# Shaping a minibinder against an NTF2 family protein

The site on this nuclear transport factor 2 (NTF2) family protein from Actinomycetota posed a mixed chemical problem. Aromatic and aliphatic side chains on its strands lay close to charged residues and glycine-containing loops, so the 82-residue minibinder had to cover greasy surface without leaving polar groups unpartnered.

Target sequence: MSDELAIRNVVARLAMLSDGGDLEEYVDLFTDDARWDMPGGELQGRDNLLAGAIERRAAGTVGPGSNTRHVIATQTVEVDGDEAVSDAYWQFWVNTATEPSIALFGTYRDRLVRTGGGWKLAHRTIAFG

Starting binder: ESEEEKIEKFKTMFQSFSENSRETIIEQAKRAVKYNGGDDDDDDLLPELEELFEGNPDSDDFFKLLFKILFNNSDGFYFLNF

Co-folded model of the target and the binder:
């Protein structure tokens, strides 16, 4: 499997695992000190990322029964040795069980690193629009 | 970056959204409040959130409340994940 294909799979699996998968598998796709940045907030560390995913599932803002879905769309990947950047458009869909619609659009700029366990997300910058 | 600066960035972002997007974010906040509402004080947050959004959505009180609900900075995690 090419590095680009493996990286595209990591980005896709992050969305799918967040929306409906095993959260231990979800958190394993991050480095230990992974960082998320978005307007209004930042989050760092695998434990904090896992805690957030658990809370969103329990609250029903994301995950099974929430009637929401993240869709990864247009994407580019640039690999440089053991580091890579993925740029992607995402869509956040709502009412997915009835009349699905796109509620928000945004972008991910993801920095990934090659590890003994495969490519993992080290830094995600999230923007809207 | 101070909490006030974070709230201002969130406000700018939120105000740039369409009405449908803003309503989606409010629905996410309502779900978060219901999840955290294990006592009577938390039950009051839902009517306050709804009233501020409908009546005074540009107020500092609205954005402080919405930010607190969505980002929960005291526990170091966030309810929004887009």

All structures and outcomes here came from a structure prediction model, with no experimental check. Each trial made its swaps together on the incumbent, meaning the best design up to that point.

## The target's loop around Gly40 and the neighboring helix

Trial 1 combined Y35K, G76F and L80I, and the predicted effect was negative. Binder Tyr35, on helix 2, had hydrogen-bonded to target Glu55 and rested against Ala58 and Ala59, while binder loop residues Gly76 and Leu80 only grazed the target. The variant could not be placed reliably, leaving the cause unclear, and the starting design stayed.

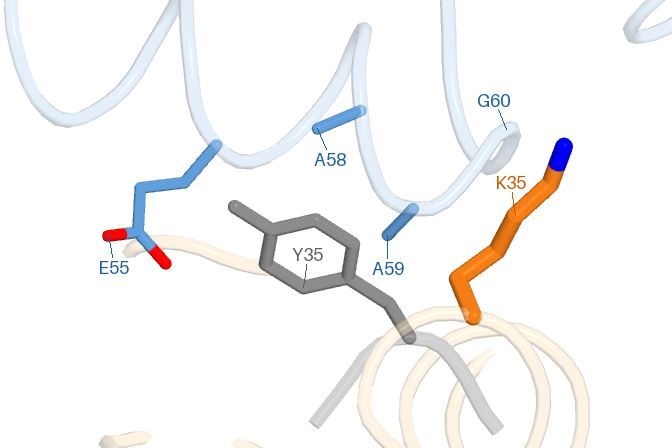
Y35K beside target Glu55, Ala58 and Ala59, with the old side chain gray, the new one orange and target residues blue. These views use one predicted model apiece and draw its polar contacts as dashes; only those that persist from model to model count as bonds in the text.

With E1R and K9E in trial 2, predicted affinity was higher. The binder's N-terminal Glu1 had sat near a like charge, target Glu42, and arginine turned that repulsion into a salt bridge. On binder helix 1, Lys9 had only brushed target Gly40, whereas Glu9 hydrogen-bonded to its backbone and lay against Pro39. Either swap could have helped, and both entered the incumbent.

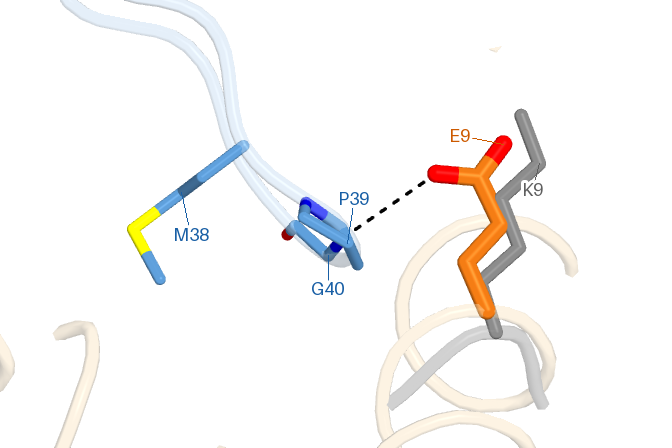
K9E near target Met38, Pro39 and Gly40.

Trial 3, E9R with G76V, was predicted to be damaging. Binder Arg9 lost the hydrogen bond to target Gly40, and the binder's Arg1 salt bridge disappeared too. Binder Val76 remained as marginal to target Leu43 as glycine had been, so the polar losses seemed the likelier cause.

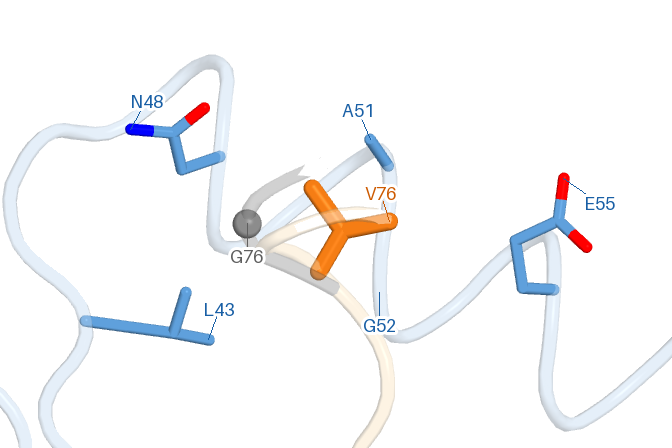
G76V near target Leu43, Asn48 and Ala51.

A32M and F82Q gave lower predicted affinity in trial 4. Met32 on binder helix 2 made fuller contact with target Ala59 and Thr61 than alanine had. At the binder's C-terminus, however, Gln82 gave up phenylalanine's contacts with target Trp90, Phe92, Leu104 and Phe128, lying against His70 instead. A polar amide was probably a poor fit for such hydrophobic surroundings.

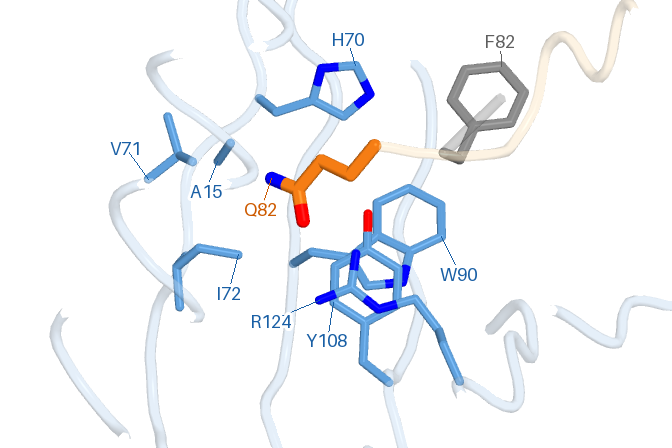
F82Q near target His70, Trp90 and Tyr108, with the old binder laid onto the new pose.

Trial 5 introduced K6F and E9P, and the predicted effect was strongly negative. No dependable binding arrangement emerged. Phenylalanine could not replace the salt bridge from binder Lys6 to target Glu42, and proline both removed the Glu9 carboxylate and may have distorted helix 1.

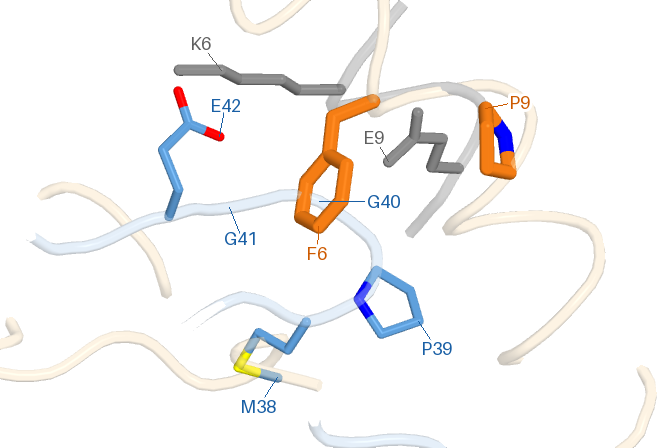
K6F and E9P beside target Pro39, Gly40 and Glu42, with the variant laid onto the earlier design's pose.

## The binder's two ends

In trial 6, A32V and Y78I were predicted to be advantageous. Binder Val32, like alanine, hardly reached the target. In the binder's tail, Tyr78 had by then been leaning on target Leu43; Ile78 also met Met38, Gly41 and Glu42, and kept the backbone hydrogen bond to Arg56. Binder Arg1 gained a hydrogen bond to the target's Met38 backbone. A compact, branched side chain may have nested better here, and both swaps were kept.

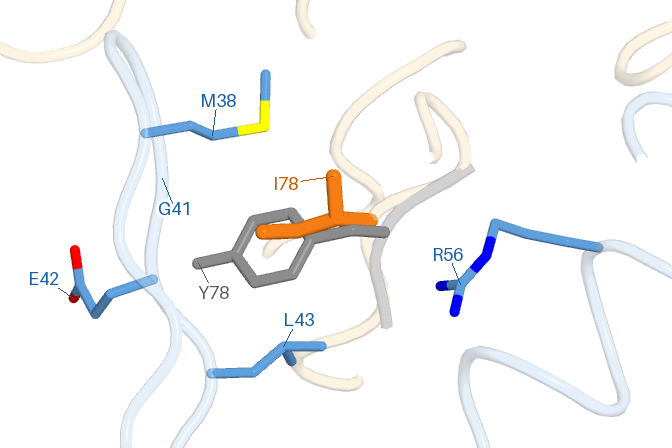
Y78I among target Met38, Gly41, Glu42, Leu43 and Arg56.

Trial 7 made F77I, F79Y and N81P, and the predicted effect was positive. Binder Ile77 retained phenylalanine's contacts with target Ala51 and Glu55. Binder Tyr79, now carrying a hydroxyl, hydrogen-bonded to target Glu55, while its backbone bonded to Thr61. Binder Pro81 traded asparagine's hydrogen bonds to target Ser18 and His70 for contact with Phe92, and may have stiffened the tail.

Nearby, binder Leu80 now reached target Phe128, and binder Phe82 met Trp36 and Met38. No single swap could be credited with this rearrangement, and all three joined the incumbent.

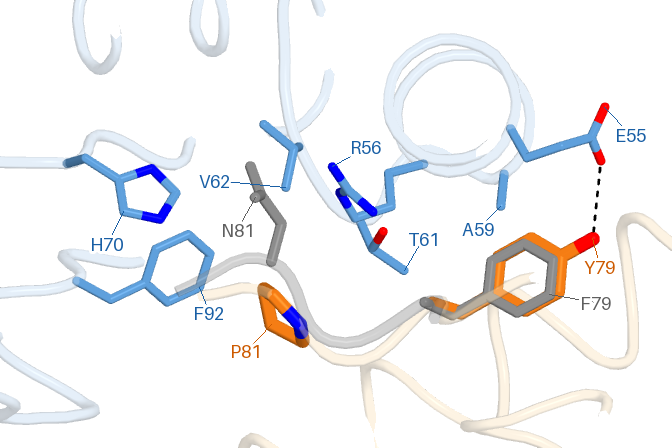
N81P and F79Y near target Glu55, Thr61, His70 and Phe92.

Predicted affinity was lower after R1Y and N20S in trial 8. Binder Arg1 had paired with target Glu42 and hydrogen-bonded to the Met38 and Gly41 backbones, whereas tyrosine made no lasting contact. Neither did Ser20 on binder helix 2, but Asn20 had been peripheral already, so losing arginine's charge and hydrogen-bond donors probably mattered more.

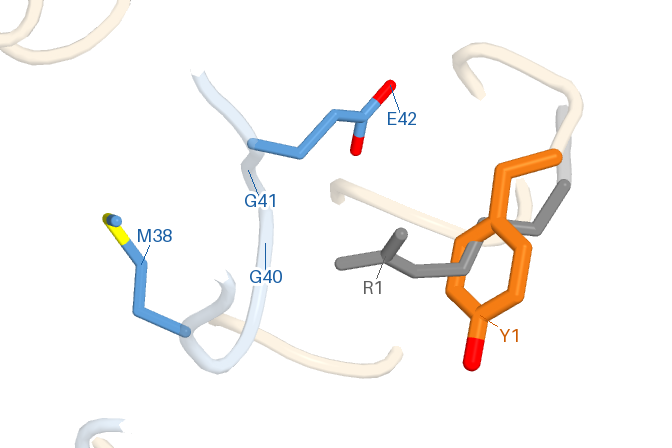
R1Y beside target Met38, Gly41 and Glu42.

Trial 9 paired Y35H with F82I and was predicted to be tolerated, leaving the incumbent in place. Binder His35 preserved the hydrogen bond to target Glu55 and the contacts with Ala58 and Ala59. Binder Ile82 met target Trp36, Met38, Arg56 and Ile126 just as phenylalanine now did, although the backbone bond to His70 passed to binder Pro81. Position 82 apparently did not need an aromatic ring.

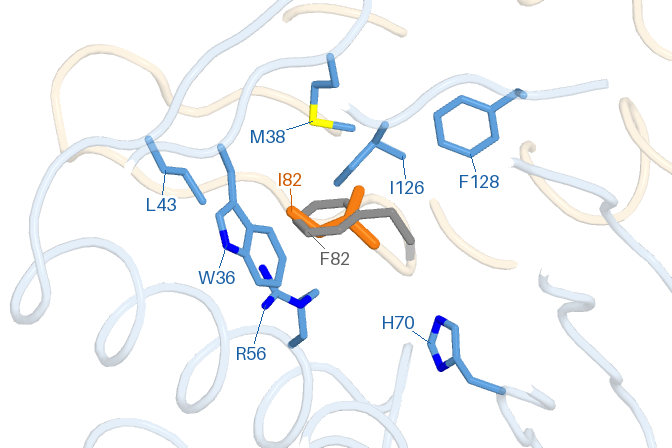
F82I among target Trp36, Met38, Arg56 and Ile126.

I78N and Y79N, in trial 10, were predicted to be severely damaging. Binder Asn78 still touched target Met38 but left Gly41 and Leu43, and binder Asn79 lost the hydrogen bonds to target Glu55 and Thr61. Hydrogen bonds from binder Arg1 and Tyr35 vanished as well. The short amides probably covered too little nonpolar surface to seat the tail.

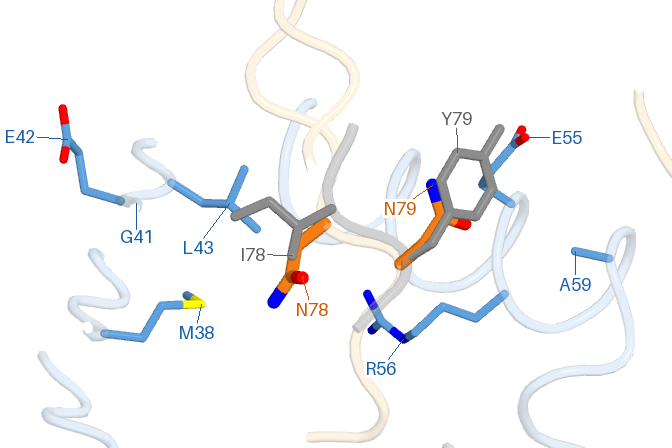
I78N and Y79N near target Met38, Leu43, Glu55 and Ala59.

## Around target Gly40, Glu42 and Gly60

Trial 11 brought F10L and F67Y, with predicted affinity essentially unchanged. Phe10 on binder helix 1 had only skimmed target Gly40, and leucine drifted out of steady contact. On binder helix 4, Tyr67 lay more loosely against that glycine than phenylalanine had. Neither contact seemed critical, and the incumbent stood.

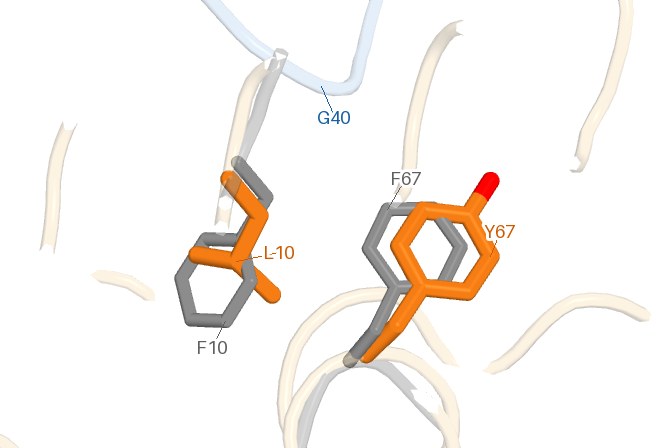
F67Y and F10L beside target Gly40.

For E9V and R31H in trial 12, predicted affinity was much lower. Binder Val9 still met target Pro39 but could not hydrogen-bond to Gly40. On binder helix 2, Arg31 had bonded to the backbones of target Gly60 and Ser66, which the shorter histidine failed to do. Binder Arg1 also lost its salt bridge and hydrogen bonds, so polar anchoring appeared to weaken at both target loops.

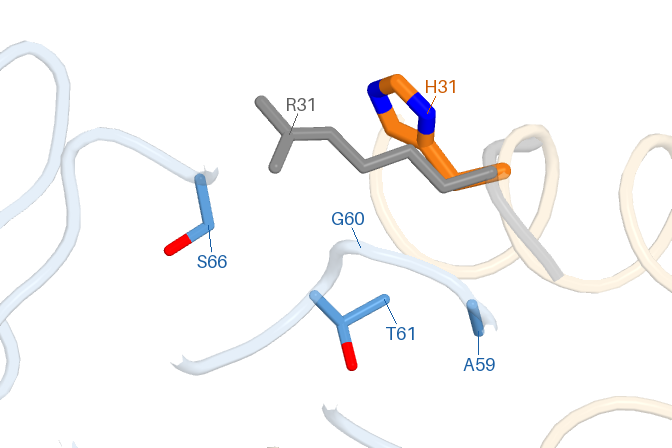
R31H near target Gly60, Thr61 and Ser66.

Trial 13 tried K6L and I78Y, and the predicted effect was negative. Binder Leu6 stayed against target Gly40 but lacked the charge to pair with Glu42. Binder Tyr78 kept isoleucine's contacts and added a hydrogen bond to the target's Glu42 backbone, yet binder Arg1, Leu80 and Phe82 each shed interactions. The lost salt bridge, the bulkier ring or both may have outweighed that gain.

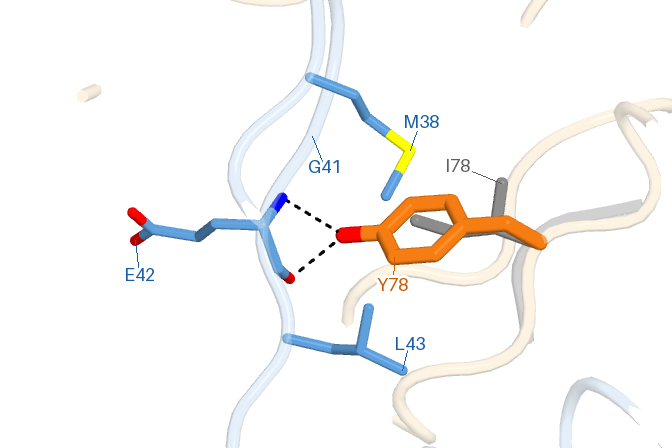
I78Y among target Met38, Gly41, Glu42 and Leu43.

## The target's Glu55 helix and hydrophobic strands

F17M with Y35I was predicted to be damaging in trial 14. Phe17, in a binder loop, had spanned target Leu104 and Phe128, while methionine reached only the latter. Binder Ile35 could not hydrogen-bond to target Glu55 and kept only Ala59 as a neighbor. Either loss could have explained the result.

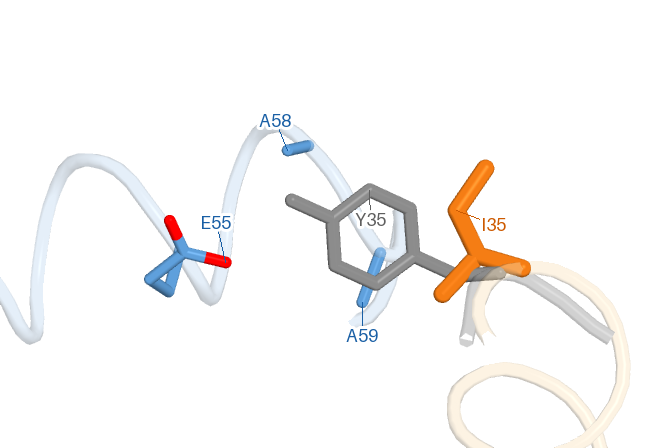
Y35I beside target Glu55, Ala58 and Ala59.

Trial 15 combined Y35F, I77Y and F82Y, and predicted affinity was lower. Binder Phe35 still covered target Ala58 and Ala59 but had no hydroxyl for Glu55. Binder Tyr77 made the same contacts as isoleucine. Binder Tyr82 gained target Phe128 but left Trp36 and Arg56 and lost its backbone bond to Tyr108. Removing a hydroxyl from a polar partner and adding one in greasy surroundings may both have hurt.

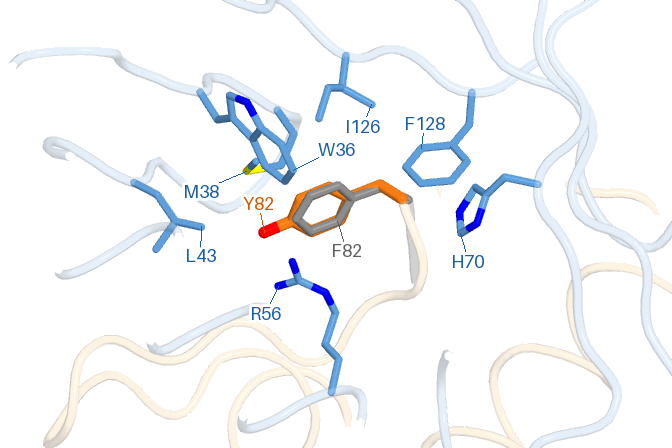
F82Y among target Trp36, Met38, Ile126 and Phe128.

The predicted effect of trial 16, with F17V, Q28N and Y35M, was negative. The smaller binder Val17 left target Leu104 and scarcely reached Phe128, while Asn28 on binder helix 2 kept glutamine's contact with target Thr61. Binder Met35 covered the target's Ala58 and Ala59 without bonding to Glu55. That matched the isoleucine and phenylalanine variants and contrasted with histidine, although position 35 was never changed alone.

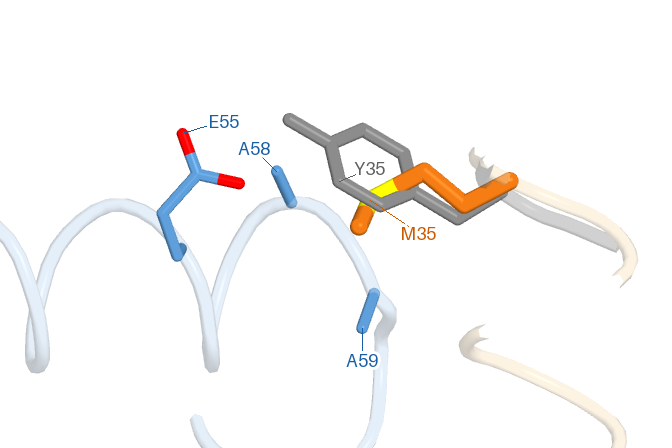
Y35M beside target Glu55, Ala58 and Ala59.

## The edges of the interface

Trial 17 made T24V and F71I, and the predicted effect was neutral. Val24 on binder helix 2 added target Val94 to threonine's contact with Ala103. Ile71 on binder helix 4 kept target Gly40 but, unlike phenylalanine, missed Gly41. These small nonpolar changes may have cancelled or mattered little, and neither was kept.

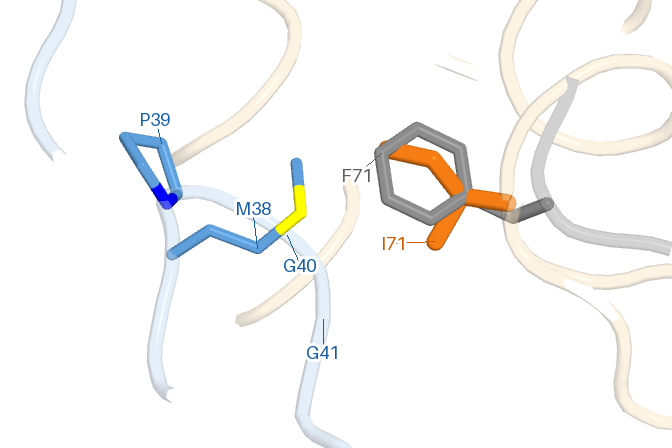
F71I near target Gly40 and Gly41.

In trial 18, F67Y and I77A were predicted to be tolerated, without displacing the incumbent. Binder Tyr67 this time hydrogen-bonded to the target's Gly40 backbone. Binder Ala77 still touched target Glu55 but no longer Ala51, and binder Tyr79 lost its backbone bond to target Thr61. The contacts could not show whether these effects were small or offsetting.

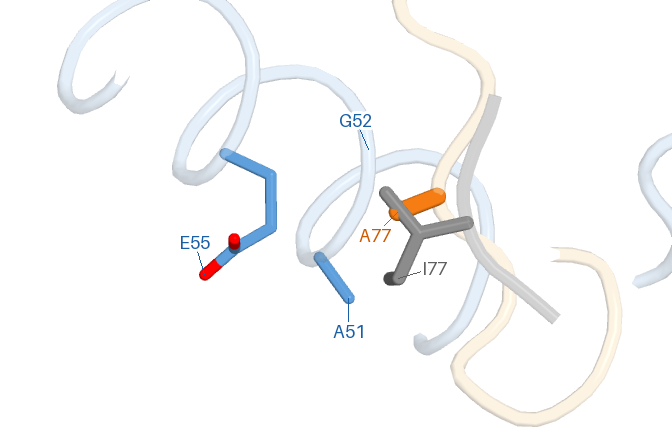
I77A beside target Ala51, Gly52 and Glu55.

## The whole interface

The best design was the one from trial 7, carrying E1R, K9E, A32V, F77I, Y78I, F79Y and N81P. Its predicted affinity was far higher than the starting binder's, and its interface was modelled with confidence.

Final binder: RSEEEKIEEFKTMFQSFSENSRETIIEQAKRVVKYNGGDDDDDDLLPELEELFEGNPDSDDFFKLLFKILFNNSDGIIYLPF

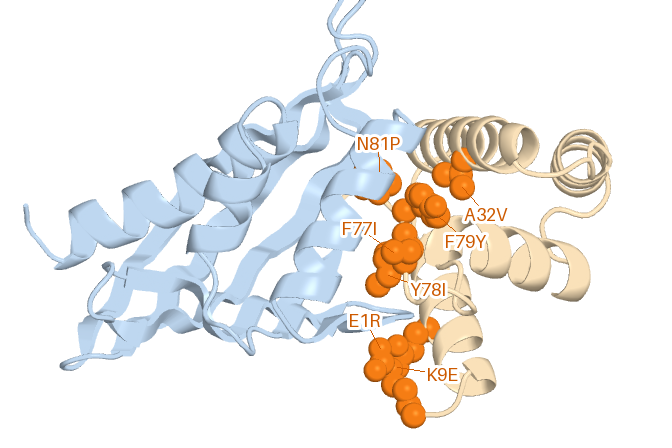
The final complex, with the target pale blue, the binder pale orange and side chains that differ from the start as orange spheres.

Because swaps always came in groups, the preferences at individual positions remained inferences. The predictions favored binder side chains that complemented the target's charges and loop backbones: Arg1 and Lys6 for target Glu42, Glu9 for Gly40, and Arg31 for Gly60 and Ser66. Facing target Glu55, they favored residues that could both hydrogen-bond and cover the nearby alanine surface, namely tyrosine or histidine at binder position 35 and tyrosine at 79.

On the target's strands, they favored hydrophobic binder residues: Phe17 across Leu104 and Phe128, Ile78 against Met38 and Leu43, and phenylalanine or isoleucine at 82, with Pro81 beside it. Binder positions 10, 24, 67, 71 and 77 appeared more forgiving. The predictions argued against removing the charges at binder positions 1, 6 and 9, shortening Arg31, shrinking Phe17, making position 35 purely nonpolar, or putting polar side chains at 78 and 82.